The target is a thioesterase domain-containing protein from Eubacteriales, possibly one domain of a longer chain.

Target sequence: MDIYEKIKESRNTTNPFCKRLGIWVEELREGYARVTKTVGPEDLNPVGVPHGGVYFSMADTASGSAMASHGYLAVTVNANYNFLRSAQLGDVLTAEAQESKHGRTLSFFDVRITNQDGTLLGTGIFTFYRLDRKIEI

Starting antibody Fv: VH: QVQLVQSGAEVKKPGASVKVSCKAFGYTFTSHLIHWVRQAPGQGLEWVGWISPELGITNYAQKFQGRVTMTRDTSISTAYMELSRLRSDDTAVYYCAREVEMPGGVYVLGYWGQGTMVTVSS VL: DIQMTQSPSSVSASVGDRVTIACRASQSIIKYLNWYQQRPGKAPQLLIYAATNLHSGVPSRFSGSGSGTDFTLTINSLQPEDFATYYCQQAFGTRRTFGGGTKLEIK

This is the structural model for those sequences.
């Protein structure tokens, strides 16, 4: 099992928040990650569409996973997300994060969220601060 | 203990409508989707649709659009499926099933009612 | 809607045999494939979720494999209680589709 598969497995087994939300890392490689989630009944706001926090949590997980590919612990220090289209109950959402800039301390990720049909739902930029601790795997 | 209890067997003539009920026990009714699945005698499983009990949002298989209506009454934790303009090939056992989220974020039909036989004959 | 093609439609096998059932989706459904077992006169029961994961209480002689479009259910060392019909089901997106089923008959 290569290093990226080990990091992916760790992130899928040791993240209580993502387990509760049903967010799953499908692919992880250097500077990139892809995560999925099915929109369930408990994700909805009173209008009947996913809470805005669902998209933000997926974007954070995708970009945080992409950041983890560098082998260090990190934390989110800034983020934005643009809500372009609403998903629906039962949709399978995919968030993809691609590193746009890798600094020594800060890294920047472009994030996109799509549904099962490839329809773009939103975009964002997430910024992570590298901690001086390696991921133990 | 999660249980789904369905209404009794029905015999109908072609052109009529049937309404099958599914009463839920042992969980928060509004927190989970209810699916309906049918099975004609000697045939496979056929997905009819689902309803969100909290908001009443529905999704139907293309084949049933315009003939099926799914509703619910949250005060008695009961889901309903009504099928109109019945034909002989609508003869089947109709199941309700509760959706369950499994590890890894995949949804399954984890709890099933006992089934309701609907017979359509002239 | 996503079409699910299941093969074979029936199979006869002896106790102790290894049986393999195939399921193909008309488009990629990633891991979003479930398997159900239905015994005569009973409602279906979940067997495998997310293509490969055994549901609680399912014997280890059952296994699932595949991703994308091609999936397989395998029963190693067939037992008399495994006489049933097996269905795959896609859960990719808002709708569901069952395969046509595979009836397993014990010789």

The site spans strands bearing target E26, T36, T38 and V92, helical P41 and E42, and loop residues such as L89. Numbering is sequential along each chain. Every structure and binding outcome here comes from computational prediction, with nothing measured. Each variant is built on and compared with the baseline, the best design so far.

What happens with light-chain K31W/Y32T/G93W?

Prediction: A large loss, with no reliable placement of the antibody. In the baseline, light-chain K31 forms a salt bridge with target E26, and light-chain Y32 hydrogen-bonds to target T36. The variant removes that charge, shortens the hydrogen-bonding side chain and puts bulk where glycine was. Any of these could be responsible.

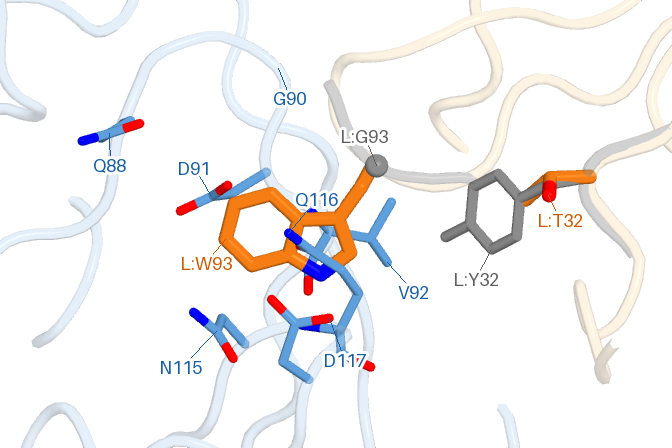
Light-chain G93W/Y32T overlaid on the baseline pose near target G90, V92 and Q116, with old side chains gray, new ones orange and target residues blue. These views use one predicted model apiece and draw its polar contacts as dashes; only those that persist from model to model count as bonds in the text.

How does heavy-chain S52D/E101D fare?

Prediction: It is expected to hurt greatly, and no dependable complex emerges. The original residues only graze the target, serine at L89 and glutamate at L21 and G22, so lost contacts explain little. A charge beside hydrophobic target L89 may be costly.

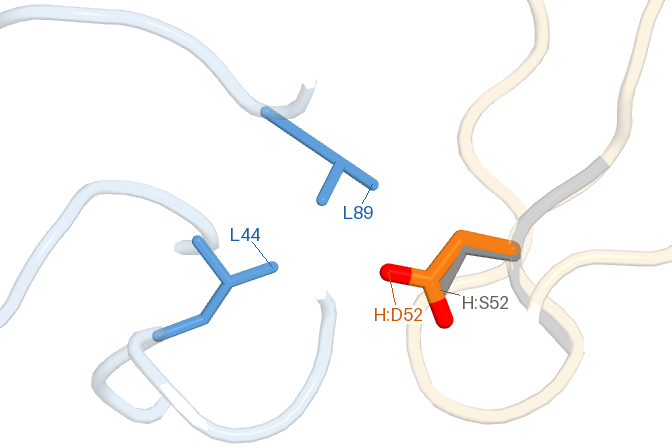
Heavy-chain S52D overlaid on the baseline pose near target L44 and L89.

What about heavy-chain W50I/I57Q with light-chain A91I?

Prediction: This variant is far less likely to bind, by the model, and its position is uncertain. Of the replaced residues, only heavy-chain W50 has a substantial contact, against target L89. Losing its broad ring is a plausible cause, though not an isolated one.

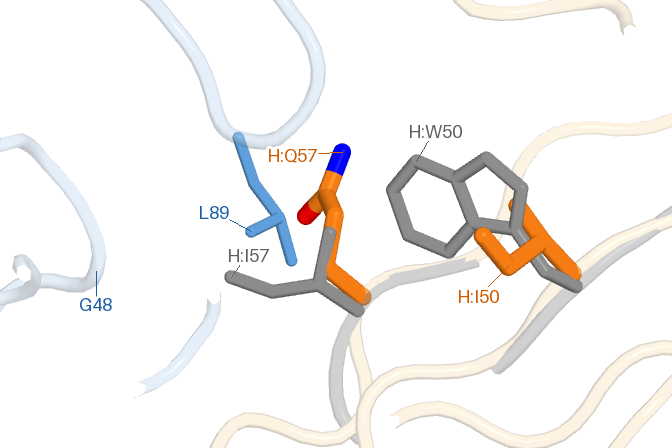
Heavy-chain I57Q/W50I superimposed on the baseline pose near target G48 and L89.

What does heavy-chain L33S/W50Y/G105A do?

Prediction: It is predicted to diminish binding sharply, leaving no trustworthy pose. Baseline heavy-chain L33 rests on target P41, heavy-chain W50 covers target L89, and the heavy-chain G105 backbone hydrogen-bonds to target T38. Reduced hydrophobic cover and a less flexible loop could both contribute.

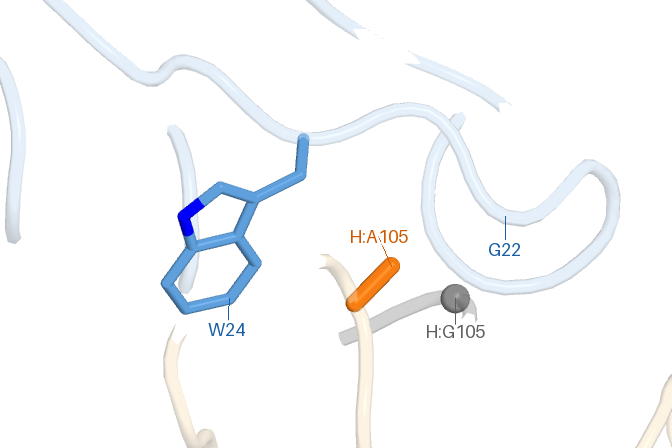
Heavy-chain G105A near target G22 and W24.

How does light-chain K31R compare?

Prediction: It is predicted to boost binding greatly and becomes the baseline. This CDR-L1 arginine keeps the salt bridge to target E26 and also lies against target W24, while light-chain I30 gains contact with target E26. Its flat, charged tip probably suits a neighboring acid and aromatic ring better than lysine's amine does.

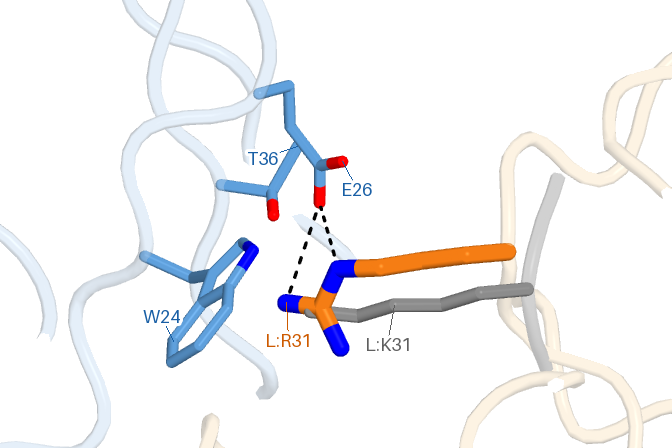
Light-chain K31R with target W24, E26 and T36.

What follows from light-chain G93T/T94Y?

Prediction: The pair is predicted to be strongly deleterious, with no settled binding mode. In CDR-L3, baseline T94 nestles against target G90 and D91, sharing a backbone hydrogen bond with the former. Larger side chains may disturb this close approach.

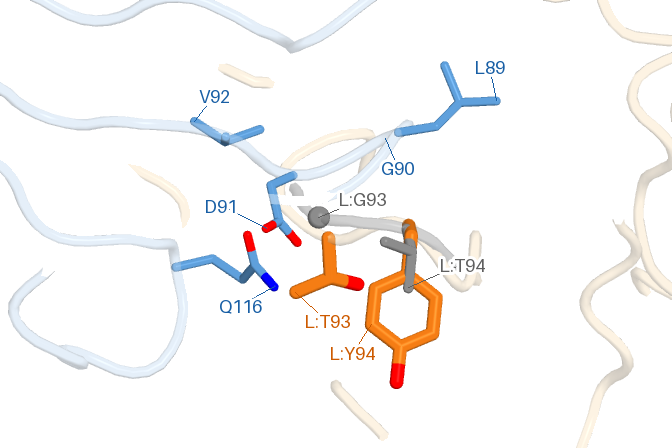
Light-chain T94Y/G93T overlaid on the baseline pose near target G90, D91 and V92.

What is the effect of heavy-chain S52Y/E101R?

Prediction: A gain, and both replacements carry forward. Where serine only brushed target L89, the CDR-H2 tyrosine covers the hydrophobic patch of target P41, L44 and L89. The CDR-H3 arginine hydrogen-bonds to the backbone of target K19 and R20 and pairs with target E42, although it approaches positively charged target K37. Heavy-chain G105 loses its bond to target T38. Either replacement could supply the gain.

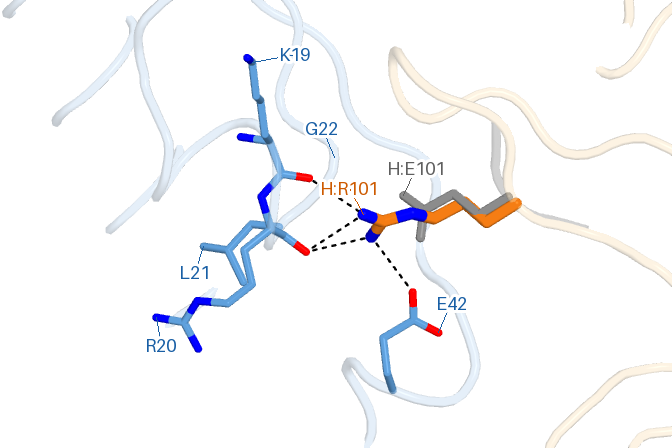
Heavy-chain E101R with target K19, R20 and E42.

And heavy-chain Y52I?

Prediction: It is expected to hurt severely, and the antibody cannot be placed reliably. Isoleucine is hydrophobic, but its short, branched shape probably cannot span target P41, L44 and L89 as the ring does. Since serine was tolerated here, the branching may also fit poorly.

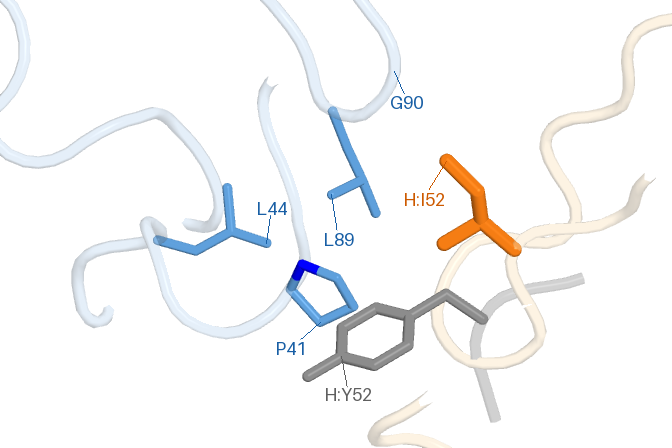
Heavy-chain Y52I with target P41, L44 and L89.

What comes of heavy-chain G105L?

Prediction: A large predicted loss, without a credible pose. The glycine only skims target G22 and T38, so its value may lie in permitting a close fit or a loop shape that leucine cannot accommodate.

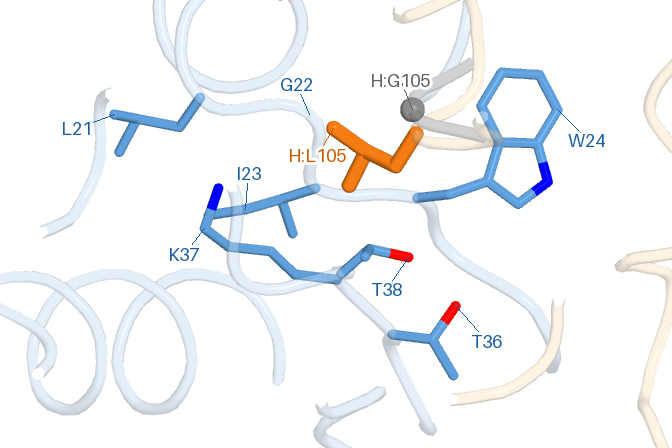
Heavy-chain G105L superimposed on the baseline pose near target G22, W24 and T38.

How does heavy-chain W50M with light-chain Y32E perform?

Prediction: It is much less likely to bind, by the model. Methionine retains little of the tryptophan's contact with target L89. Glutamate gives up the tyrosine's hydrogen bond to target T36 and its packing against target T36 and V92. Light-chain I30 and R31 also loosen from target E26. Heavy-chain R101 gains contacts, including a salt bridge to target D43, but these apparently cannot compensate.

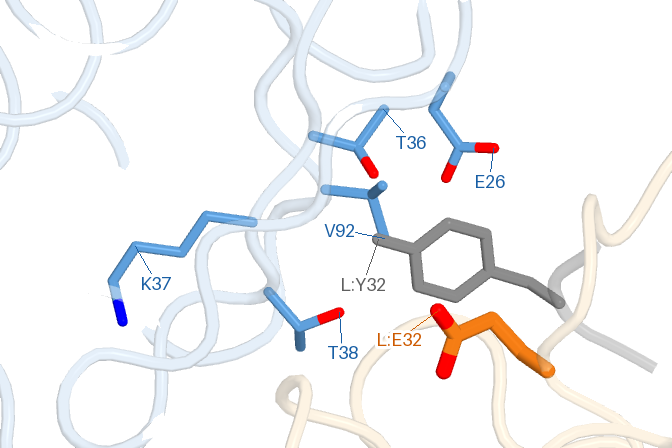
Light-chain Y32E with target E26, T36, T38 and V92.

What happens with heavy-chain G104V/Y107N?

Prediction: It is predicted to be neutral, and the baseline stays. Valine gains contact with target W24, and heavy-chain G105 regains its bond to target T38. Asparagine, however, loses the tyrosine's packing against target T38 and hydrogen bond to target E42. The changes may roughly cancel.

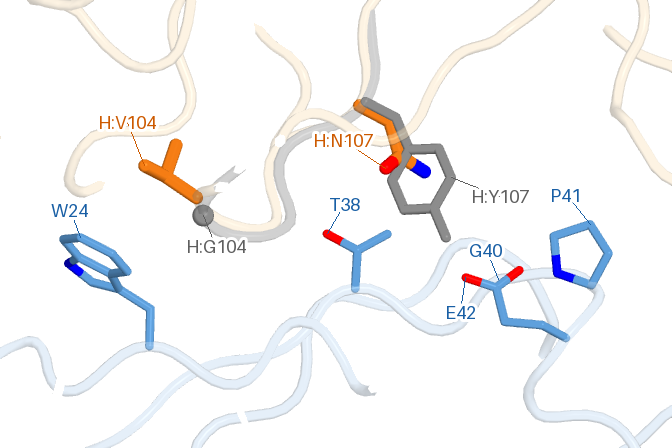
Heavy-chain Y107N/G104V with target W24, T38 and E42.

What about heavy-chain I57H with light-chain Y32W?

Prediction: It is predicted to diminish binding. Histidine makes fuller contact with target G48, and tryptophan still lies against target T36 and V92. Its hydrogen bond, however, goes to target T38 instead of T36, and light-chain I30 loses contact with target E26. The larger ring may shift CDR-L1, though histidine could share the blame.

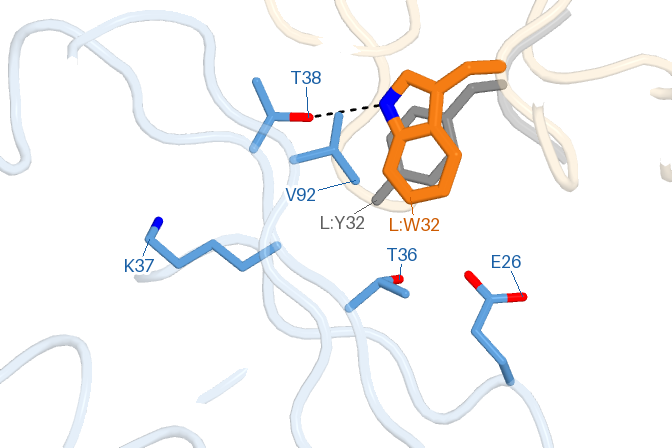
Light-chain Y32W with target T36, T38 and V92.

How does heavy-chain Y107R with light-chain F92G/T94Q fare?

Prediction: It is expected to help, and all three replacements enter the baseline. Arginine stays against target T38 and turns a hydrogen bond with target E42 into a salt bridge. Glutamine keeps the backbone bond to target G90 and adds a hydrogen bond to target D91. Glycine gives up most of phenylalanine's contact with target V92 and Q116, while heavy-chain I57 settles against target L89. The new polar contacts may outweigh the lost packing, but no replacement is isolated.

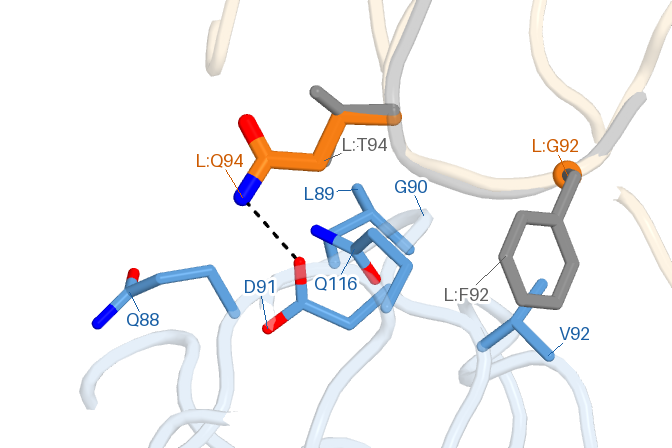
Light-chain T94Q/F92G with target G90, D91, V92 and Q116.

What does heavy-chain R101E do?

Prediction: Little change is expected, and arginine is retained. Glutamate forfeits the bonds to the target K19 and R20 backbone and faces target E42 with a like charge, so the contacts explain this poorly. Relief of repulsion from target K37 may compensate. The result hints that heavy-chain S52Y drove the earlier paired gain, although the background has since changed.

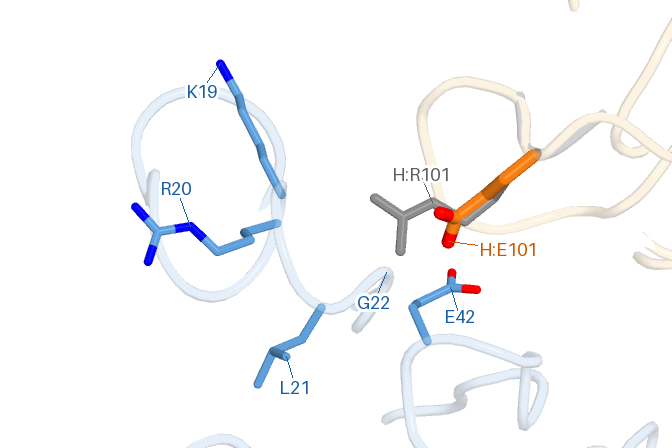
Heavy-chain R101E with target K19, R20 and E42.

How does heavy-chain I34M compare?

Prediction: It is predicted to be neutral and is not carried forward. Neither side chain at this CDR-H1 position makes lasting contact with the target, which fits the outcome.

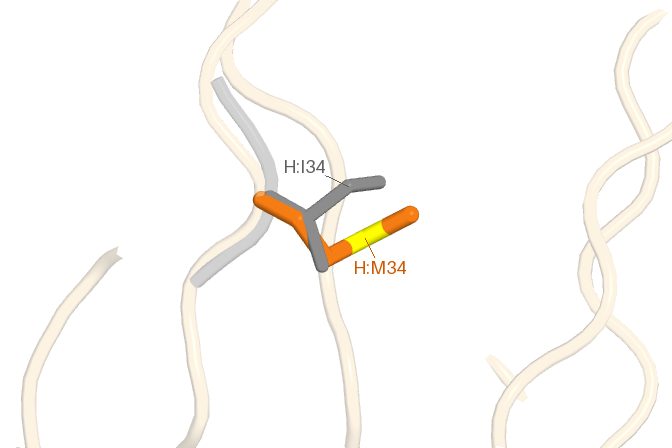
Heavy-chain I34M, with no target residue close enough to draw.

What follows from heavy-chain I57L with light-chain G92L/G93R?

Prediction: A predicted loss. Light-chain L92 gains packing against target V92 and Q116, and light-chain R93 pairs with target D117. But light-chain Q94 trades its backbone bond with target G90 for a bond to the target L89 backbone and loses packing against target D91. Heavy-chain L57 only grazes target L89. The added contacts may come at the cost of a better-seated CDR-L3.

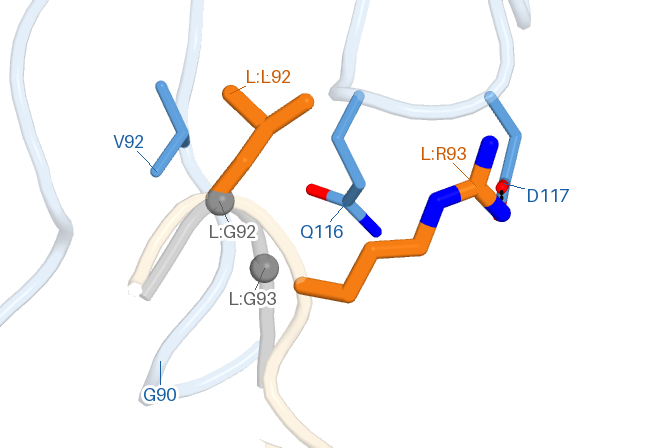
Light-chain G92L/G93R with target G90, V92, Q116 and D117.

The best design overall carries heavy-chain S52Y/E101R/Y107R and light-chain K31R/F92G/T94Q. It shows a large predicted gain over the start, with a confidently modelled interface.

Final sequence: VH: QVQLVQSGAEVKKPGASVKVSCKAFGYTFTSHLIHWVRQAPGQGLEWVGWIYPELGITNYAQKFQGRVTMTRDTSISTAYMELSRLRSDDTAVYYCAREVRMPGGVRVLGYWGQGTMVTVSS VL: DIQMTQSPSSVSASVGDRVTIACRASQSIIRYLNWYQQRPGKAPQLLIYAATNLHSGVPSRFSGSGSGTDFTLTINSLQPEDFATYYCQQAGGQRRTFGGGTKLEIK

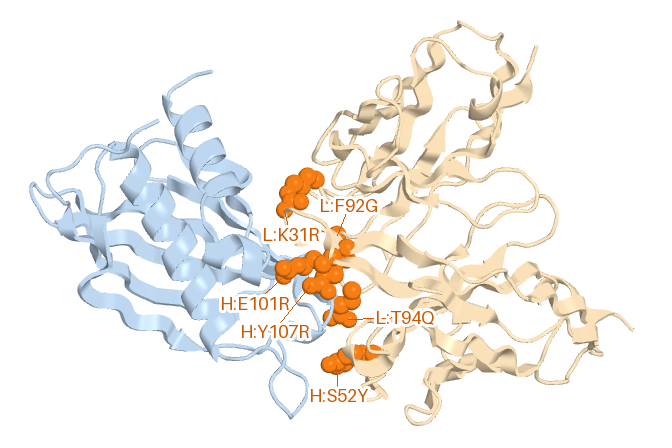
The whole final complex, with the target pale blue, the binder pale orange and side chains that differ from the start as orange spheres.

The predictions favor aromatic cover for target P41, L44 and L89, supplied by heavy-chain Y52 and W50 and flanked by aliphatic heavy-chain L33 and I57. Along the strands, they favor arginine at light-chain 31 for target W24 and E26, and tyrosine at light-chain 32 for target T36 and V92. Single replacements support heavy-chain Y52 and light-chain R31 directly, while the other preferences are inferred from combinations. These include arginine at heavy-chain 107 facing target E42, and glutamine at light-chain 94 bonding to target G90 and D91. Heavy-chain 101 accepts either charge in the final background, despite arginine's extensive contacts.

The predictions disfavor isoleucine at heavy-chain 52 and bulk in place of heavy-chain G105. Every variant replacing heavy-chain W50, light-chain Y32 or light-chain G93 is also expected to hurt, though always alongside other replacements, so the safer choice is to keep those rings and that glycine.